How does a protein grip a surface that is both oily and charged? This site on the flagellar protein FlgN, from an unclassified Candidatus Riflebacteria organism, mixes hydrophobic side chains with charged and polar groups, which need new partners when they lose their water.

The target sequence was: MKMTIENRISALVAAYQRLSQANKRFIEQGCGVEAFRNLIEQRELILEDLPLLSQELVAAMEQSFPGHQFSCNSVTEAVRTISVIAPHLENCCNDVRDALKQLVESDLAVENNISTLKDEIKAELGRVRQGSRGLKGYRQSSSYGSCFINKVK

The binder, a nanobody, began as: QVQLVESGGGMVQPGGSLRLSCAASGFFSGFGYMSWVRRAPGKGPEWVSSIRLILGITLYADSVKGRFTISRDNAKNTLYLQMNSLKPEDTALYYCAKDRRGRGGEYYDWGQGTQVTVSS

Numbering is sequential along each chain, not by an antibody scheme. All structures and outcomes here were predicted by computer, and none was tested at the bench.

Initially, the binder's second complementarity-determining loop, CDR2, laid Ile54, Leu55 and Ile57 against target leucines, while Gly56 and Thr58 hydrogen-bonded to the target's Ser74–Glu77 stretch. Binder Arg52 and Arg100 formed salt bridges with target Asp107 and Glu111, respectively. Every replacement was made in the best binder so far, the template.

## Design 1

With asparagine in place of Leu53, predicted binding was stronger. The leucine had only grazed target Asn73, and the asparagine found no lasting partner. The binder shifted, and its Tyr60 lost a hydrogen bond to target Glu77. These contacts did not explain the gain, but Asn53 entered the template.

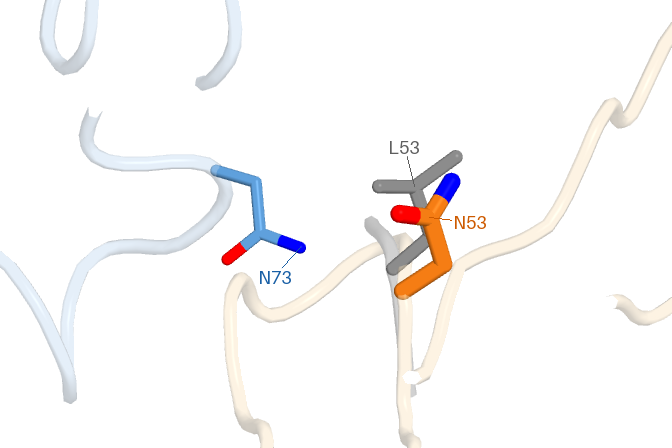
Asparagine in place of Leu53 near target Asn73, with the old side chain gray, the new orange and the target blue. Throughout, dashed lines are the polar contacts of just the one model drawn; the description keeps to bonds found in a majority of the models.

## Design 2

Phenylalanine in place of Tyr33, with valine in place of Ile57, made predicted binding much weaker. Position 33 lost a faint touch on target Val104, while valine kept isoleucine's partners, target Thr76 and Leu100. Such small changes left the drop unexplained.

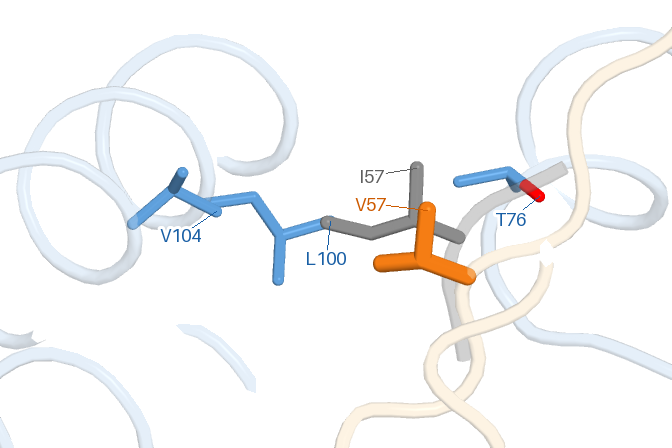
Valine in place of Ile57, beside target Thr76, Leu100 and Val104.

## Design 3

Isoleucine in place of Gly30 and phenylalanine in place of Arg101 left predicted binding about the same. The binder sat differently: position 30 traded a backbone hydrogen bond to target Arg43 for one to Glu111, and gained packing. Position 101, formerly brushing target Leu108, nestled among the target's Tyr16 and nearby leucines. The new arrangement brought no net advantage, so the template stayed.

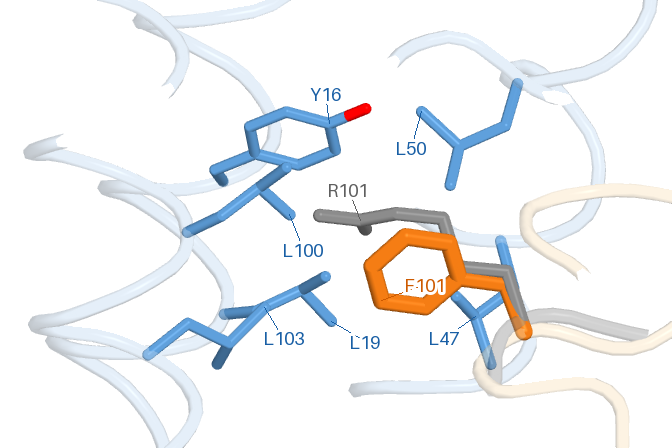
Phenylalanine in place of Arg101 among target Tyr16, Leu47 and Leu103, with the old binder overlaid on the new pose.

## Design 4

Phenylalanine in place of Ser29 came with valine in place of Ile54, and predicted binding was far weaker. Serine had skimmed target Val152 and isoleucine had rested on target Leu47, but the variant could not be placed reliably. Either added bulk or shortened reach might have been responsible.

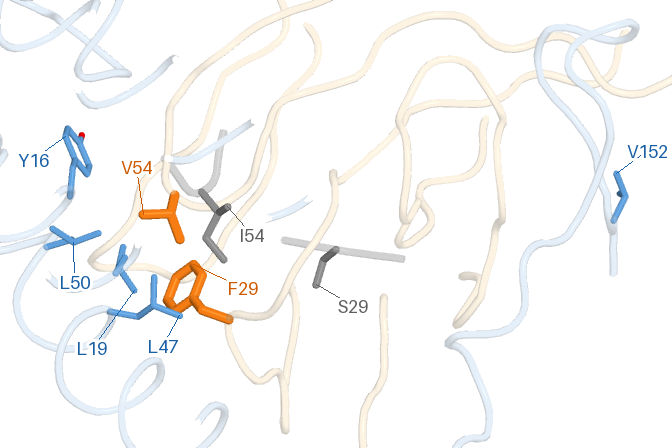
Valine in place of Ile54 and phenylalanine in place of Ser29, with target Leu47 and Val152.

## Design 5

Valine in place of Phe28, plus leucine in place of Ile57, weakened predicted binding. Position 28 let go of target Phe148, and position 57 went from packing against target Thr76 and Leu100 to grazing Thr76 and Val104. The lost packing probably outweighed a backbone hydrogen bond gained between binder Gly56 and target Thr76.

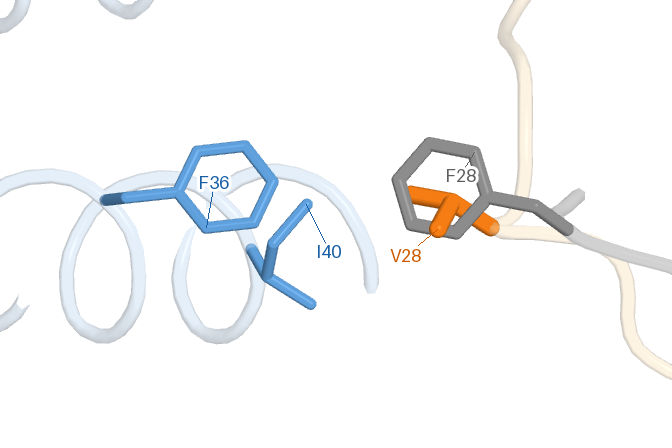
Valine in place of Phe28 near target Phe36 and Ile40, with the old binder overlaid on the new pose.

## Design 6

Asparagine in place of Leu55 gave much weaker predicted binding. Leucine had leaned on target Leu103 while its backbone hydrogen-bonded to target Tyr16. No dependable complex emerged with asparagine, suggesting that a small polar amide suited this oily patch poorly.

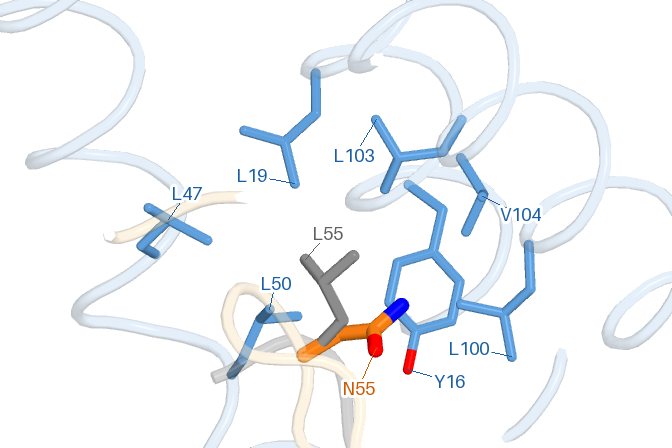
Asparagine in place of Leu55, overlaid on the template's pose near target Tyr16 and Leu103.

## Design 7

With aspartate in place of Gly26 and isoleucine in place of Gly56, predicted binding weakened sharply. Gly26 had hardly reached target Lys153, whereas Gly56 had bonded backbone to backbone with target Val75 and Thr76. A branched side chain could have obstructed that close approach, though the new arrangement was uncertain and neither replacement was isolated.

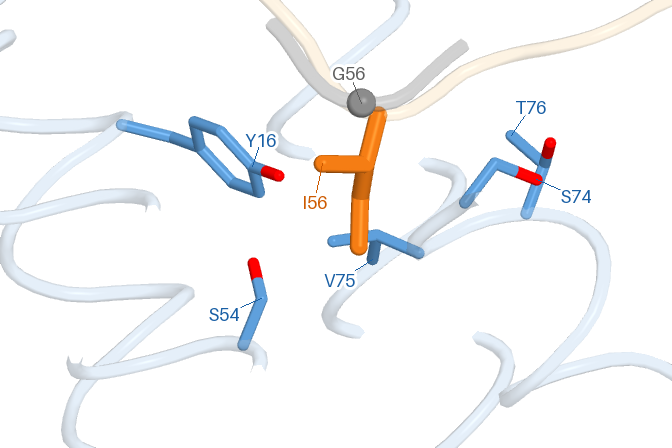
Isoleucine in place of Gly56, overlaid on the template's pose near target Val75 and Thr76.

## Design 8

Threonine in place of Ile54 and lysine in place of Thr58 left predicted binding far weaker. No convincing pose remained. Isoleucine had covered target Leu47, and Thr58 had hydrogen-bonded to target Ser74 and Thr76. Threonine offered less hydrocarbon than isoleucine, and a long lysine probably could not mimic a closely held hydroxyl.

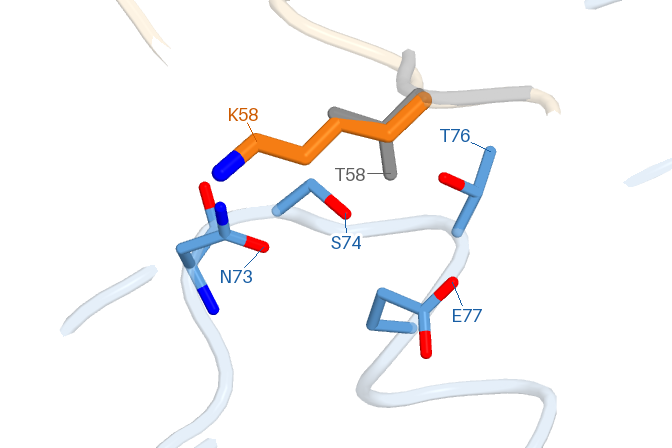
Lysine in place of Thr58, overlaid on the template's pose near target Ser74, Thr76 and Glu77.

## Design 9

Aspartate in place of Gly56 made predicted binding much weaker. The binder moved, and the aspartate pressed against target Ser74, keeping the backbone bond to Val75 but losing that to Thr76. Glycine, lacking a side chain, probably let the backbones pair more fully.

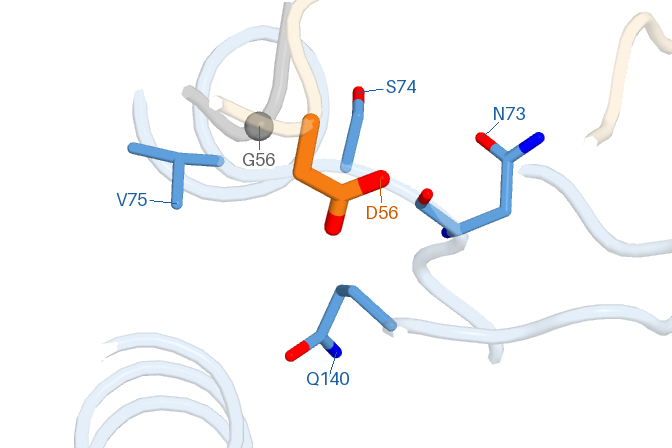
Aspartate in place of Gly56 near target Ser74 and Val75, with the old binder overlaid on the new pose.

## Design 10

In CDR3, tyrosine in place of Arg100 greatly weakened predicted binding. Arginine had lain against target Leu108 and formed a salt bridge with Glu111. Neutral tyrosine could not supply that charge, which may be why no reliable pose appeared.

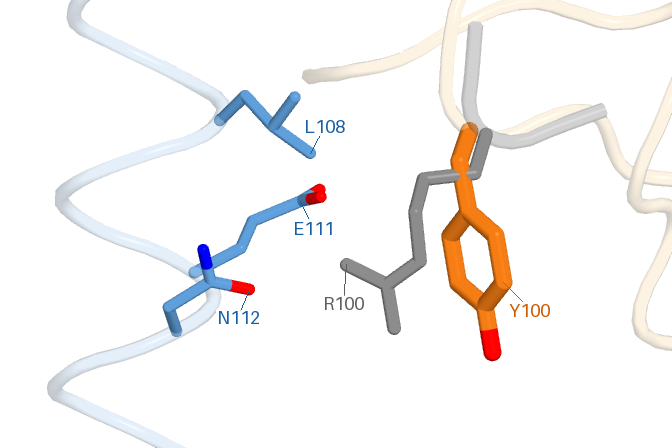
Tyrosine in place of Arg100, overlaid on the template's pose near target Leu108 and Glu111.

## Design 11

With serine in place of both Gly56 and Ile57, predicted binding was far weaker. The originals had provided backbone bonds to target Val75 and Thr76, and packing against Thr76 and Leu100. The serines may have disturbed either, but the complex was too uncertain to tell.

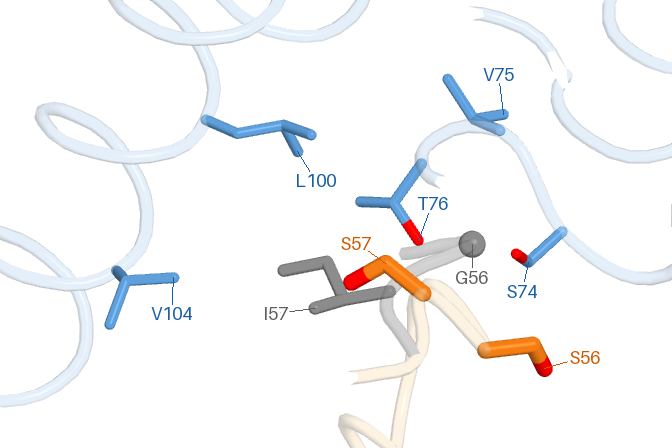
Serines in place of Gly56 and Ile57, overlaid on the template's pose near target Val75, Thr76 and Leu100.

## Design 12

Aspartate in place of Gly30, alongside threonine in place of Ile57, produced much weaker predicted binding. Glycine's backbone had bonded to target Arg43, and isoleucine had met target Thr76 and Leu100. Added polarity at either position might have hurt, but there was no trustworthy structure to inspect.

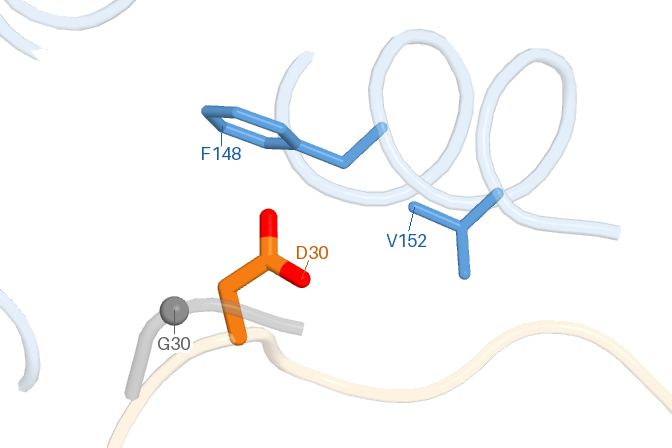
Aspartate in place of Gly30, overlaid on the template's pose near target Phe148 and Val152.

## Design 13

Isoleucine in place of Arg101 weakened predicted binding severely. The binder's position became uncertain, although arginine had merely brushed target Leu108. That contact was too slight to explain the loss.

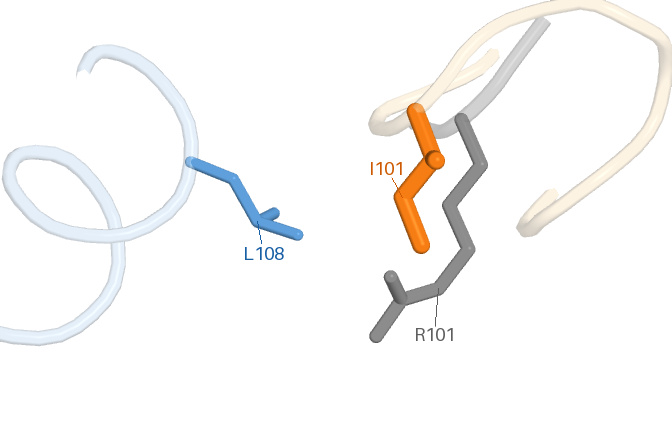
Isoleucine in place of Arg101, overlaid on the template's pose near target Leu108.

## Design 14

Phenylalanine in place of Leu55 and tyrosine in place of Ile57 gave far weaker predicted binding. The old side chains had fitted against target Leu103, Thr76 and Leu100, and the variant had no clear placement. One ring, or both together, may have crowded the loop.

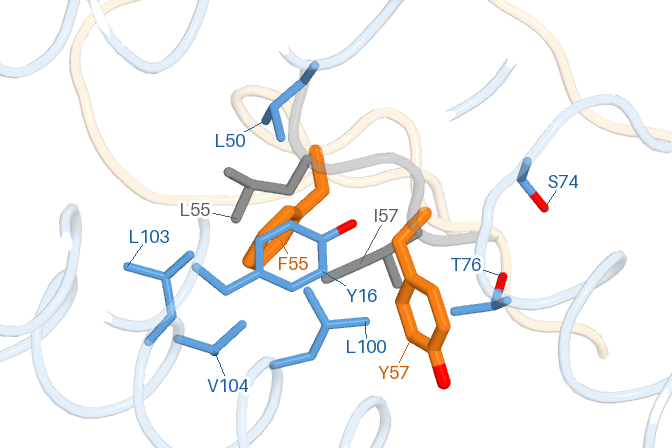
Phenylalanine in place of Leu55 and tyrosine in place of Ile57, overlaid on the template's pose near target Thr76, Leu100 and Leu103.

## Design 15

With glutamate in place of Arg101, predicted binding was much weaker. The pose was unresolved, and arginine's light touch on target Leu108 again explained little. Arg101 perhaps supported the template's pose indirectly, since even the phenylalanine design had docked differently.

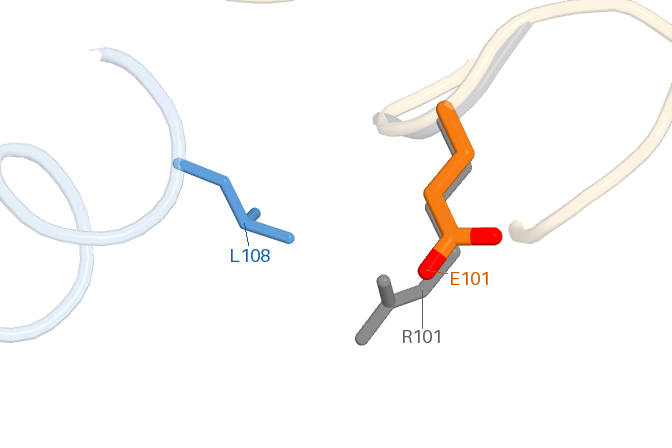
Glutamate in place of Arg101, overlaid on the template's pose near target Leu108.

## Design 16

Tyrosine in place of both Arg52 and Leu55 made predicted binding stronger. The pose shifted, and position 52 exchanged its salt bridge with target Asp107 for a hydrogen bond, while packing against Val104. Tyr55 kept leucine's contacts with target Tyr16 and Leu103, added packing against Leu19, Leu47 and Asp107, and hydrogen-bonded to Arg43 and Asp107.

A ring tipped with a hydroxyl plausibly suited this mixed surface, covering hydrocarbon while partnering charged groups. Neither replacement was tried alone, so the credit could not be divided. Both joined the template.

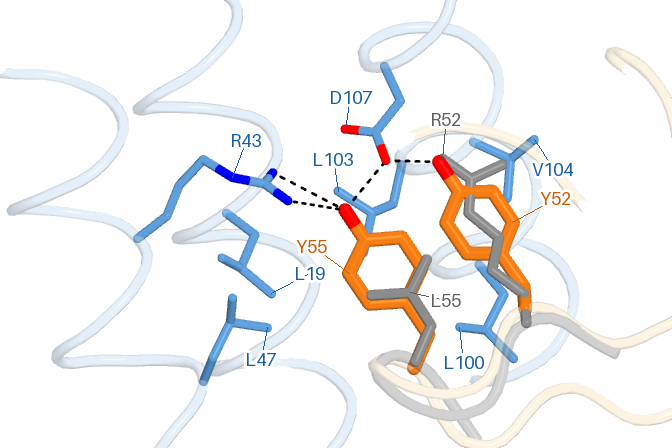
Tyrosines in place of Arg52 and Leu55, among target Leu19, Arg43, Leu47, Val104 and Asp107.

## Design 17

Leucine in place of Arg100 left predicted binding much weaker. Packing against target Leu108 survived, but the salt bridge to Glu111 vanished, and binder Tyr33 slipped off target Val104. Together with the earlier tyrosine at position 100, this pointed to a need for positive charge.

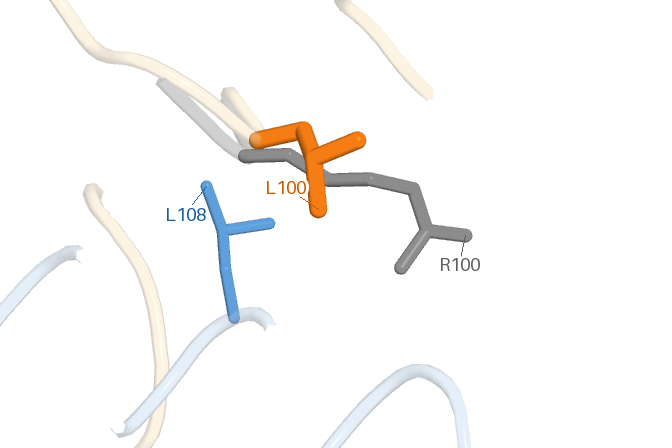
Leucine in place of Arg100 beside target Leu108, with the old binder overlaid on the new pose.

## Design 18

Glutamine in place of Ile54 gave weaker predicted binding. It still met target Leu47 but no longer Val152, and binder Thr58 lost a hydrogen bond to target Thr76 as the pose shifted. A flexible polar chain probably seated the loop less well.

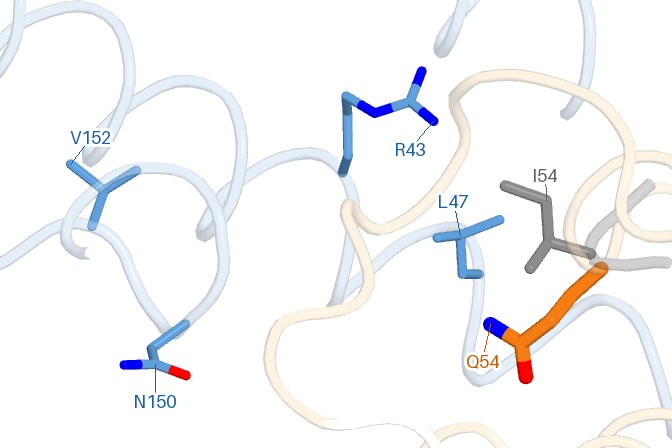
Glutamine in place of Ile54, near target Leu47 and Val152.

## What the predictions favored

The best design carried asparagine in place of Leu53 and tyrosines in place of Arg52 and Leu55. Its predicted binding was stronger than the starting nanobody's, and its interface was modelled with confidence.

Its sequence was: QVQLVESGGGMVQPGGSLRLSCAASGFFSGFGYMSWVRRAPGKGPEWVSSIYNIYGITLYADSVKGRFTISRDNAKNTLYLQMNSLKPEDTALYYCAKDRRGRGGEYYDWGQGTQVTVSS

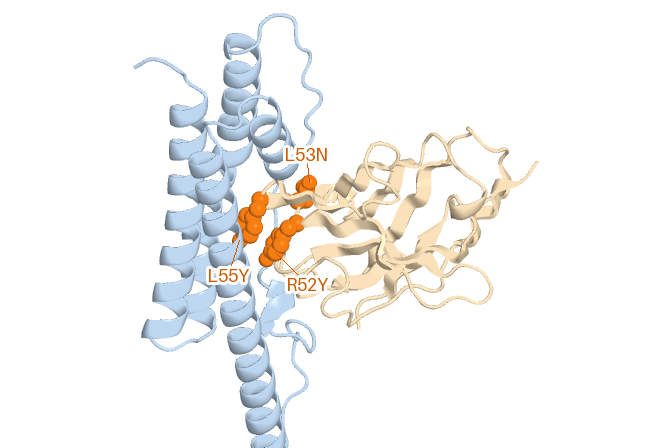
The final complex, with the target pale blue, the binder pale orange and the changed side chains as orange spheres.

The predictions favored an interface centered on the binder's CDR2. The tyrosine pair at 52 and 55 covered hydrophobic target surface while hydrogen-bonding to Asp107. Position 54 favored a hydrophobic isoleucine against target Leu47, and position 56 a glycine for backbone pairing. Hydrophobic Ile57 and hydroxyl-bearing Thr58 also looked worth keeping, although neither was replaced alone. Elsewhere, the binder's aromatic Phe31 and Tyr33 added packing, and Arg100 supplied a positive charge for target Glu111.

The predictions argued against polar amides at binder positions 54 and 55, a side chain at 56, and a neutral residue at 100. They also favored asparagine over leucine at 53, and arginine over isoleucine or glutamate at 101, even though both positions scarcely touched the target.